Interviewer: The starting design is a nanobody against a 2OGFeDO JBP1/TET oxygenase domain-containing protein from Suillineae, possibly just one domain of it.

Target: MGNLLNNSITTGKPTAWRMHVSNFYPSLNGKITPGCINISPAWFQQGREVYGFSPEVSASLKGDVGSKITTSLQRSGILVSAALQVMHPDLYQAGIKTQVRLGEWAIRYQLHDMCHHLKRWTSVFNVVSVICNRRSPPHRDPKCQPEAFDIMTTAGIYHPVMMDFMNLGIKFLYDSRSMLASSCRLVRHHMHVEEGSRIVTAWYMRDSIHNFVGTPRTDYAKYGNVKCSDPVAKNDV

Starting binder: QLQLVESGGGLVQAGGSMRLSCAASRNIDNLVTGWHRQAPGKQRELVAKIVFYSTDYADSVKGRFTISRDNTKNTVYLQMNSLKVEDTAVYYCAAINLRIKKTYWGQGTQVTVSS

The predicted pose of the binder on its target:
């Protein structure tokens, strides 16, 4: 995982801030490699959400290290799924439907690598970002479903940090071993951290994946006239 | 080892309709299927595809073209309505095996839209 994190950092344009070197700070104890990696058993790569492409296993899960990564995430995936089941049962069910349909997709199209990772994926969220020692400038997360909550967990040794929900005019103390659920597409947020060793896991649902498998949207977020559909018929396509 | 044969092309007036068919020589259940087109002097472009639960269309044909598939007949269809002169092209059926990343092409059928 260290090489994946180190190779994730870029010196590109400021609009690519999530991976830009200016937003990463070194670990004081040297045990945490700064970086950000996205991990998914099935997702659209950035710039491939247009027609002509299909979901793929994320680059982070390819090769020999992939099974170690999915194994290391299984407990966290179960915990965030259980938390979502309590906090937002309808979104939990939408996540379950999407994961089941992704499994069906991978089997039907004989995508053996994807099948392997989906079997080991314990989360109802289809993506997790592992973020090490990164500052977050003011932003929204435009690829999340507007009706969805993201769940972020933290670990490490650092001075207390404030998560700033700018649209709401509120700030939360976001300490180590905290879990935060937020609508990160709709709520502009910001975090500034300069020191310490900090790992964030951000679990989220990519809108493009739910659309690909045809999962009905939940009603809670009145985003247009979203329909609550019946379960998918026995036969697909 | 998979053969695709298009039919249904020809001459049609602008505003008219046409239906293309693509017969596959074997079962296509586990293949991504779709239609591409190539106008004179242009690169081949995706027109429509069927993948799992979803269909995708090029922006230029949304609302006018409909892709469908009959797995019992191993046949893919493209219903083209409200045809425009700009739709004039050779239309190719494609089937994609995502596991081995191999694309199978038909021979193409000419569609000509006159004004």
């Amino acid at each position: 995982m260290g090489n994946l994190l180190n190779n994730s950092i870029t010196t590109g344009k400021p609009t690519a801030w999530r991976m830009h070197v200016s937003n990463f700070y070194p670990s004081l104890n040297g045990k945490i490699t700064p970086g950000c990696i996205n991990i998914s058993p099935a997702w659209f790569q950035q710039g491939r959400e247009v027609y002509g492409f299909s979901p793929e296993v994320s680059a982070s899960l390819k090769g020999d290290v992939g099974s170690k990564i999915t194994t290391s995430l299984q407990r966290s995936g179960i915990l965030v799924s259980a938390a979502l089941q309590v906090m937002h049962p309808d979104l939990y069910q939408a996540g379950i439907k999407t994961q089941v349909r992704l499994g069906e997709w991978a089997i039907r199209y004989q995508l053996h690598d994807m099948c392997h990772h989906l079997k080991r994926w314990t989360s109802v969220f289809n993506v997790v970002s592992v973020i090490c020692n990164r500052r977050s400038p003011p932003h929204r997360d435009p690829k999340c479903q507007p009706e969805a909550f993201d769940i972020m967990t933290t670990a490490g040794i650092y001075h207390p940090v404030m998560m700033d929900f700018m649209n709401l005019g509120i700030k939360f103390l976001y300490d180590s071993r905290s879990m935060l659920a937020s609508s990160c597409r709709l709520v502009r947020h910001h975090m500034h951290v300069e020191e310490g060793s900090r790992i964030v896991t951000a679990w989220y649902m990519r809108d493009s994946i739910h659309n690909f498998v045809g999962t009905p949207r939940t009603d809670y977020a009145k985003y247009g006239n979203v329909k609550c559909s019946d379960p998918v018929a026995k036969n697909d396509v | 080892q998979l053969q695709l044969v298009e039919s249904g092309g020809g001459l049609v007036q602008a505003g008219g309709s046409m239906r293309l068919s693509c017969a596959a020589s074997r079962n296509i259940d586990n293949l991504v299927t779709g239609w591409h087109r190539q106008a004179p002097g242009k690169q081949r472009e995706l027109v429509a595809k069927i993948v799992f639960y979803s269909t995708d269309y090029a922006d230029s044909v949304k609302g006018r073209f409909t892709i469908s598939r009959d797995n019992t007949k191993n046949t893919v269809y493209l219903q083209m309505n409200s045809l425009k002169v700009e739709d004039t092209a050779v239309y190719y059926c494609a089937a994609i095996n995502l596991r081995i990343k191999k694309t199978y092409w038909g021979q193409g059928t000419q569609v000509t839209v006159s004004s």

How does it sit?

Designer: Every structure and binding outcome here is computed, not measured. Numbering runs sequentially along each chain, without an antibody scheme.

The binder's CDR2 loop lays Val51, Phe52 and Tyr53 against a helical patch that includes target Trp105, Tyr109, Phe212 and Val213. From CDR3, Leu98 meets target Trp105, and Arg99 hydrogen-bonds to target Gln110. CDR1's Val32 rests on target Tyr109, while binder Leu46, Lys49 and Asp56 reach the target loop around Tyr51.

Interviewer: What happens to the binder with p.Leu31Ile, p.Phe52Val and p.Asp56Trp?

Designer: The mutant comes out far behind in the prediction, with no reliable pose. Valine probably cannot fill the space binder Phe52 occupies among the target's aromatic rings, though any of the edits could contribute.

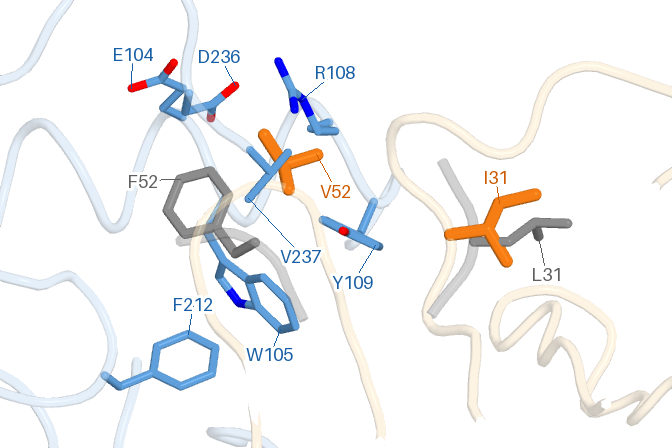
Edits p.Phe52Val and p.Leu31Ile overlaid on the earlier pose, with old side chains gray, new ones orange, and target residues, including Trp105 and Tyr109, blue. Each close-up shows one of several predicted models, with close polar atoms joined by dashes; the text goes by what most predictions agree on, which may be fewer bonds.

Interviewer: And p.Phe52Asn, p.Tyr53Ile and p.Arg99Lys?

Designer: Binding is much less likely, by the model, and no placement is convincing. Removing both CDR2 rings from the helical patch is a plausible cause.

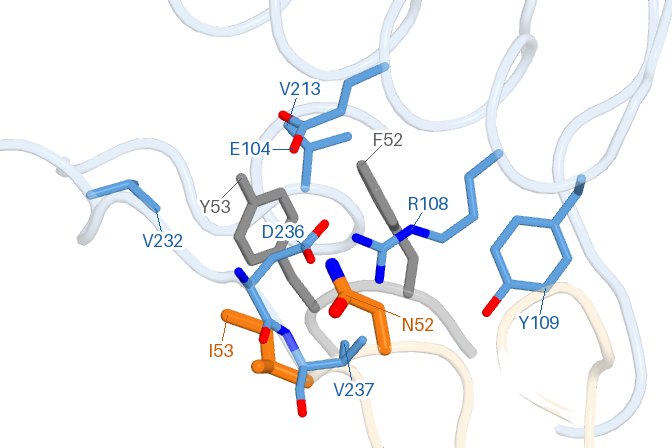
Edits p.Phe52Asn and p.Tyr53Ile on the earlier pose, near target Glu104, Tyr109 and Val213.

Interviewer: What about p.Val32Tyr with p.Tyr53Ile?

Designer: It comes out behind in the prediction, its pose uncertain. Isoleucine cannot keep binder Tyr53's hydrogen bond to target Glu104, and a ring at 32 may crowd target Tyr109.

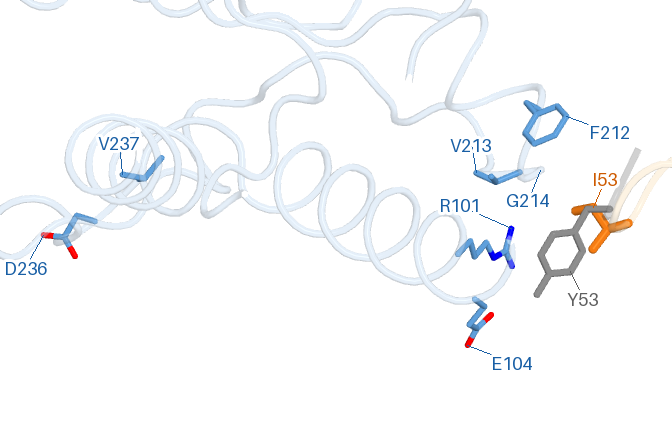
Edit p.Tyr53Ile near target Arg101, Glu104 and Val213.

Interviewer: And p.Phe52Leu alone?

Designer: The prediction is about level, so the start remains the running best. Leucine keeps the backbone hydrogen bond to target Tyr109 and lies against Glu104, Trp105 and Arg108, giving up contacts that include Phe212 and Val213. A ring seems unnecessary here.

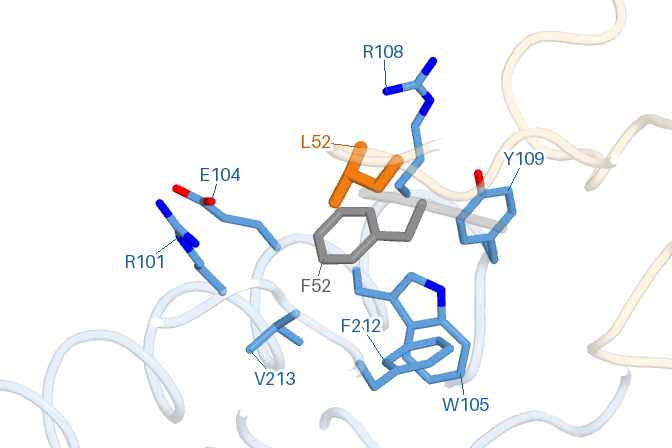
Edit p.Phe52Leu among target Glu104, Trp105, Arg108 and Tyr109.

Interviewer: How do p.Asp29Trp, p.Phe52Arg and p.Arg99Met fare?

Designer: They fall far behind in the prediction, without a dependable pose. Arginine at 52 would bring positive charge into a largely hydrophobic patch near target Arg101 and Arg108, but its effect isn't isolated.

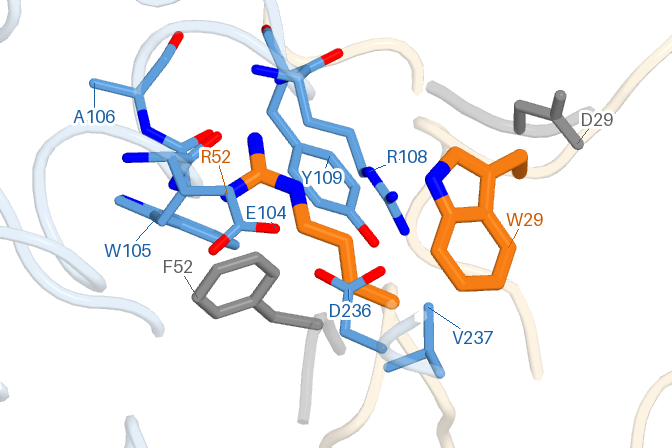
Edits p.Phe52Arg and p.Asp29Trp on the earlier pose, near target Trp105, Arg108 and Tyr109.

Interviewer: What does p.Leu98Glu do?

Designer: This mutant is much less likely to bind, by the model, which cannot place it reliably. Binder Leu98 covers part of target Trp105, and burying a carboxylate there probably costs too much.

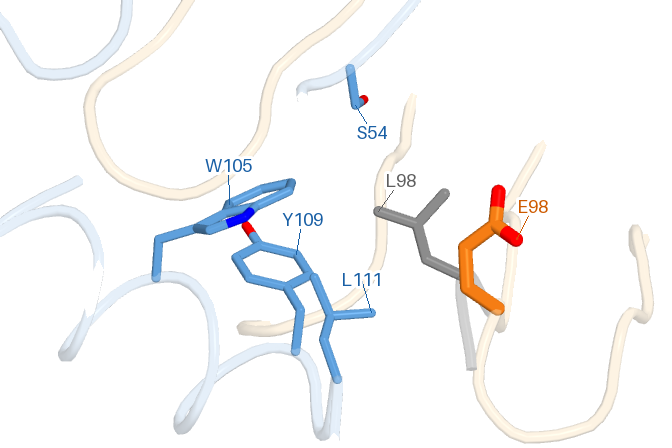
Edit p.Leu98Glu on the earlier pose, near target Trp105 and Tyr109.

Interviewer: And p.Val51Asp?

Designer: It comes out ahead in the prediction and becomes the running best. Valine lies against target Trp105 and Phe212; aspartate instead hydrogen-bonds to Trp105 and touches Tyr109. Tryptophan's ring NH offers a polar partner within this greasy patch, which may explain the gain. Neighbouring contacts also shift, with binder Tyr53 reaching target Trp105 as binder Phe52 leaves it.

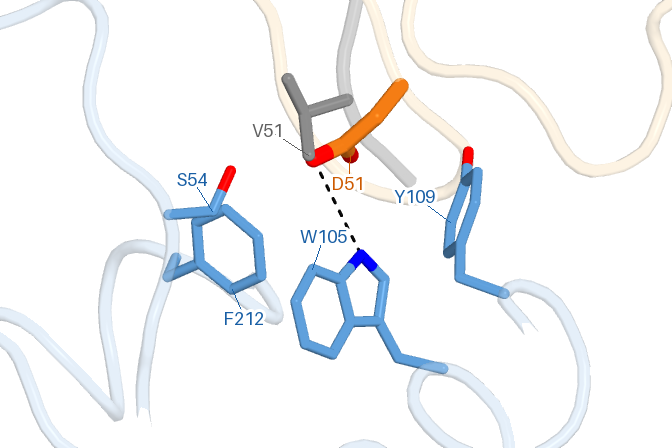
Edit p.Val51Asp near target Trp105, Tyr109 and Phe212.

Interviewer: On that background, what of p.Asp56Ala, p.Ala58Leu and p.Arg99Tyr?

Designer: The prediction puts them far behind, with no trustworthy pose. Alanine cannot reproduce binder Asp56's hydrogen bond to the backbone of target Gly52, and the other edits alter side chains touching target Tyr51 and Gln110. Their effects can't be separated.

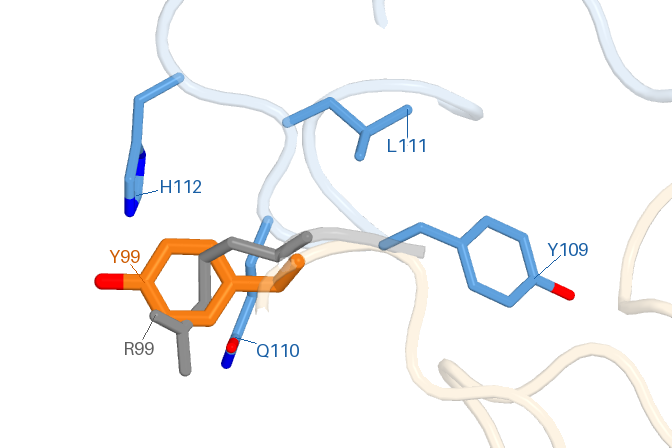
Edit p.Arg99Tyr on the earlier pose, near target Gln110 and Leu111.

Interviewer: And p.Tyr53Asp with p.Arg99Tyr?

Designer: That mutant is far less likely to bind, by the model, and its placement is unresolved. Aspartate would remove a ring from target Trp105 and Val213 and might repel target Glu104. Replacing binder Arg99 may also hurt.

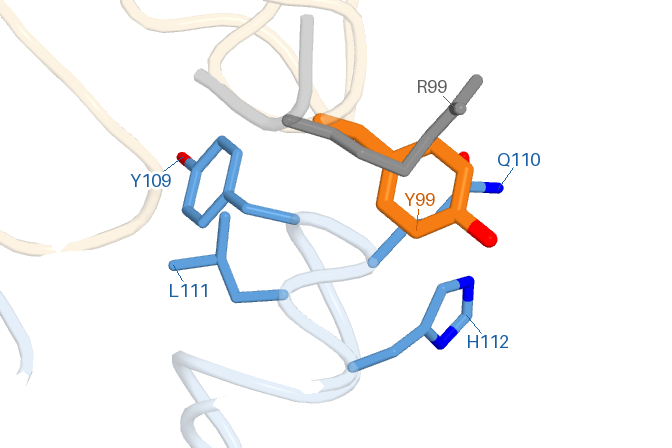
Edit p.Arg99Tyr on the earlier pose, beside target Gln110 and His112.

Interviewer: What about p.Asn30Asp, p.Asp51Val and p.Asn97Asp?

Designer: They come out far behind in the prediction, lacking a clear pose. Reverting 51 removes its hydrogen bond to target Trp105. Binder positions 30 and 97 have little target contact, so the role of their new charges is unclear.

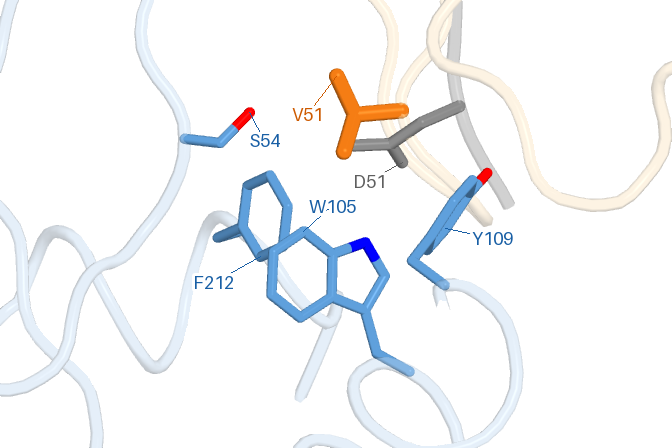
Edit p.Asp51Val on the earlier pose, near target Trp105 and Tyr109.

Interviewer: And p.Leu31Gly?

Designer: By the model, binding is much less likely, and no pose is secure. Binder Leu31 only grazes target Tyr109, so contacts don't explain this. Glycine may loosen CDR1.

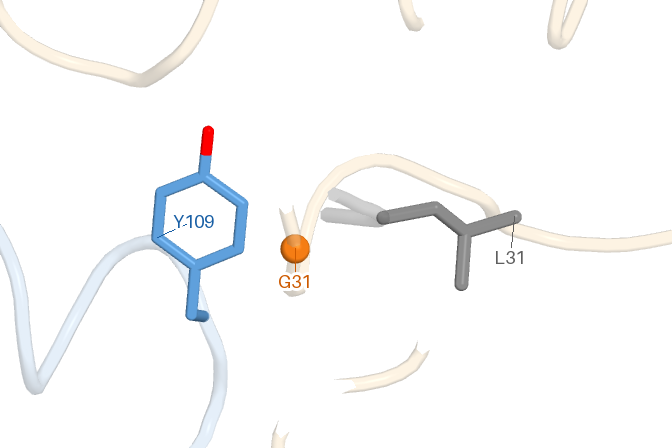
Edit p.Leu31Gly near target Tyr109.

Interviewer: How about p.Asp29Arg with p.Ser54Thr?

Designer: The mutant is more likely to bind, by the model, and both edits join the running best. Binder Arg29 keeps the backbone hydrogen bond to target Arg108 and adds packing against it, despite their like charges. Threonine touches target Phe212, as serine does. Extra packing may help, but neither edit can take the credit alone.

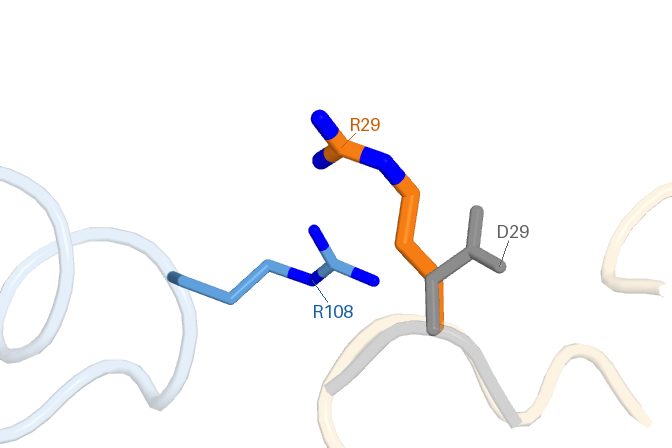
Edit p.Asp29Arg beside target Arg108.

Interviewer: What do p.Arg29Trp, p.Asp51Thr and p.Tyr53Met do?

Designer: They land far behind in the prediction. The pose shifts, hydrogen bonds to target Arg101, Glu104 and Arg108 disappear, and binder Thr51 only brushes target Trp105 and Tyr109. Methionine keeps target Arg101 and Val213 but misses Trp105, suggesting a poorer fit around that ring.

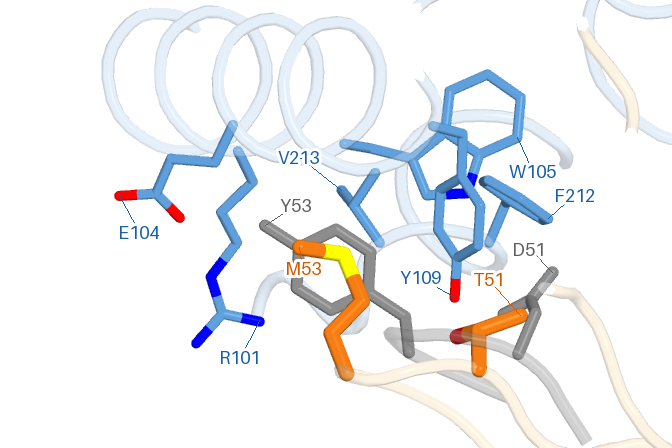
Edits p.Tyr53Met and p.Asp51Thr near target Arg101, Trp105 and Tyr109.

Interviewer: And p.Arg99Leu?

Designer: It is much less likely to bind, by the model, with no credible placement. Binder Arg99 lies along target Gln110, a polar loop residue that may suit a long, charged neighbour better than a branched hydrophobic one.

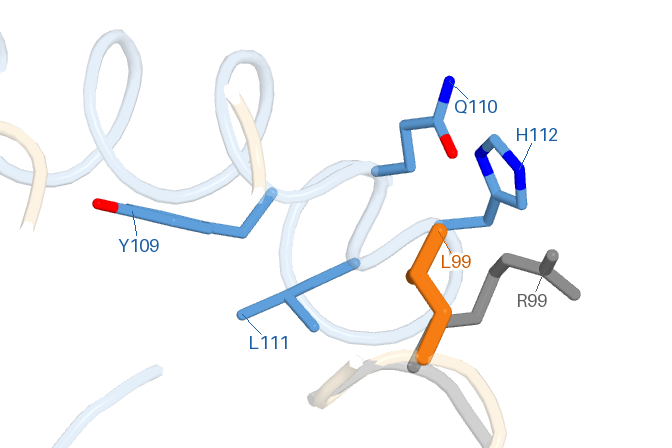
Edit p.Arg99Leu on the earlier pose, near target Gln110.

Interviewer: What about p.Arg29Asn with p.Tyr53Asn?

Designer: The pair comes out far behind in the prediction. Binder Asn29 keeps the backbone hydrogen bond to target Arg108 but loses the packing, and binder Asn53 makes no lasting contact. Both side chains are probably too short.

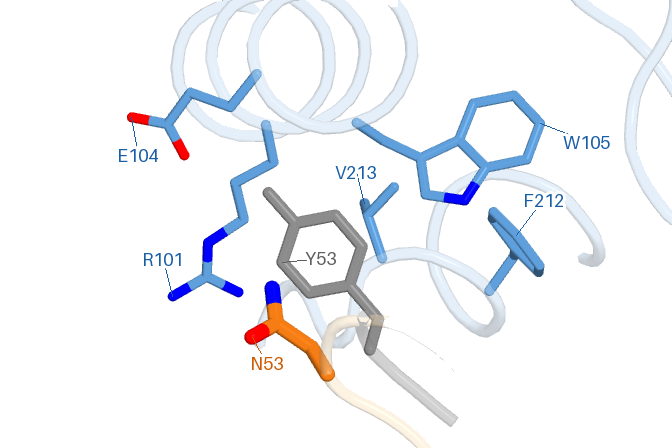
Edit p.Tyr53Asn near target Arg101, Trp105 and Val213.

Interviewer: And p.Phe52Leu, p.Tyr53Phe and p.Asp56Tyr?

Designer: This mutant comes out ahead in the prediction and becomes the running best. Binder Leu52 preserves that position's contacts. Binder Phe53 loses the hydrogen bonds but still lies against target Arg101, Trp105 and Val213, suggesting the ring matters more than the hydroxyl. Binder Tyr56 trades a hydrogen bond for packing against target Gly52, while keeping contact with target Tyr51. Which edit drives the gain is unresolved.

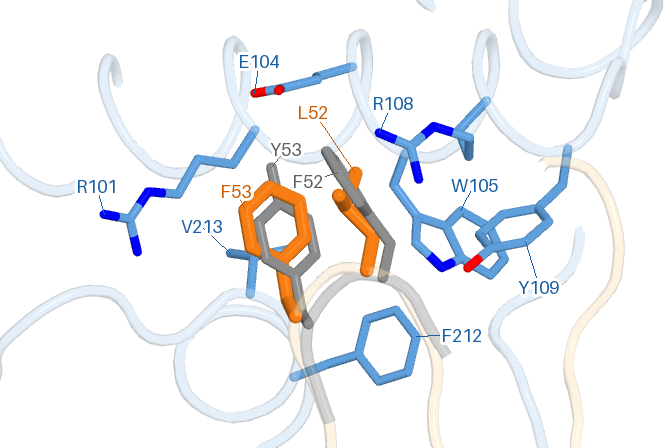
Edits p.Phe52Leu and p.Tyr53Phe among target Arg101, Trp105, Tyr109 and Val213.

Interviewer: How do p.Arg29Lys, p.Thr54Arg and p.Leu98His fare?

Designer: Binding is far less likely, by the model. Binder Arg54 gains a hydrogen bond to target Asn211's backbone, and binder Lys29 swaps packing against target Arg108 for a backbone hydrogen bond. Binder His98 touches target Tyr109 and Leu111 but leaves Trp105. The lost packing may outweigh the new bonds.

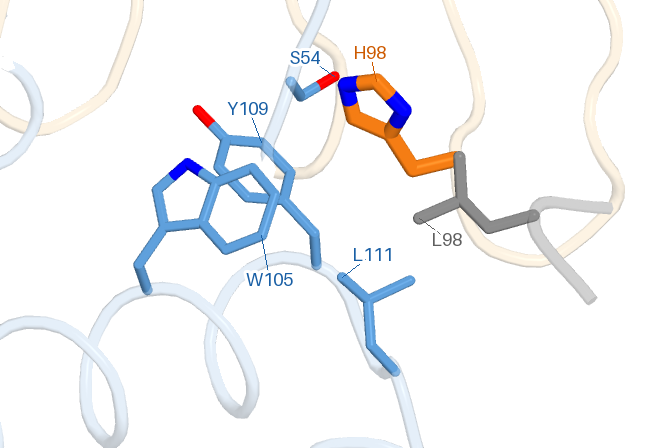
Edit p.Leu98His near target Trp105, Tyr109 and Leu111.

Interviewer: Which design is best overall?

Designer: The one carrying p.Asp29Arg, p.Val51Asp, p.Phe52Leu, p.Tyr53Phe, p.Ser54Thr and p.Asp56Tyr. It comes out far ahead of the start in the prediction, with a confidently modelled interface.

Its sequence: QLQLVESGGGLVQAGGSMRLSCAASRNIRNLVTGWHRQAPGKQRELVAKIDLFTTYYADSVKGRFTISRDNTKNTVYLQMNSLKVEDTAVYYCAAINLRIKKTYWGQGTQVTVSS

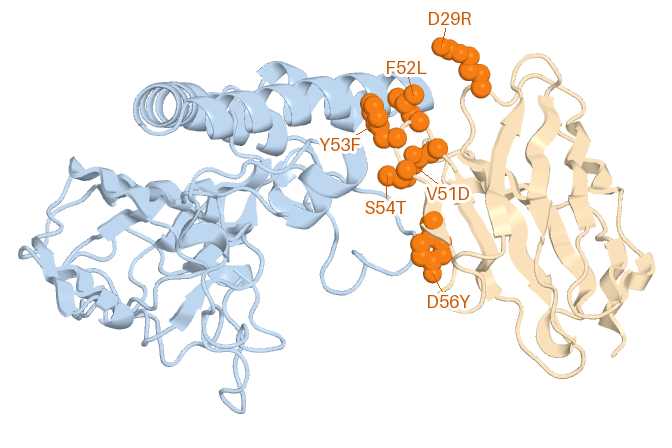
The final complex, with the target pale blue, the binder pale orange, and side chains that differ from the start as orange spheres.

Interviewer: So what does this target want from a binder?

Designer: The predictions favor hydrophobic cover around target Trp105 and Tyr109: leucine or phenylalanine at binder position 52, an aromatic ring at 53 and leucine at 98. Aspartate at 51 supplies a hydrogen-bond partner for that tryptophan. They also favor keeping binder Leu31, and binder Arg99 beside target Gln110. The binder's Arg29, Thr54 and Tyr56 fit at the edges, though each is supported only in combination with other edits.

The predictions argue against glutamate at 98, glycine at 31 and leucine at 99, and, less certainly, against small or charged side chains at 52 and 53.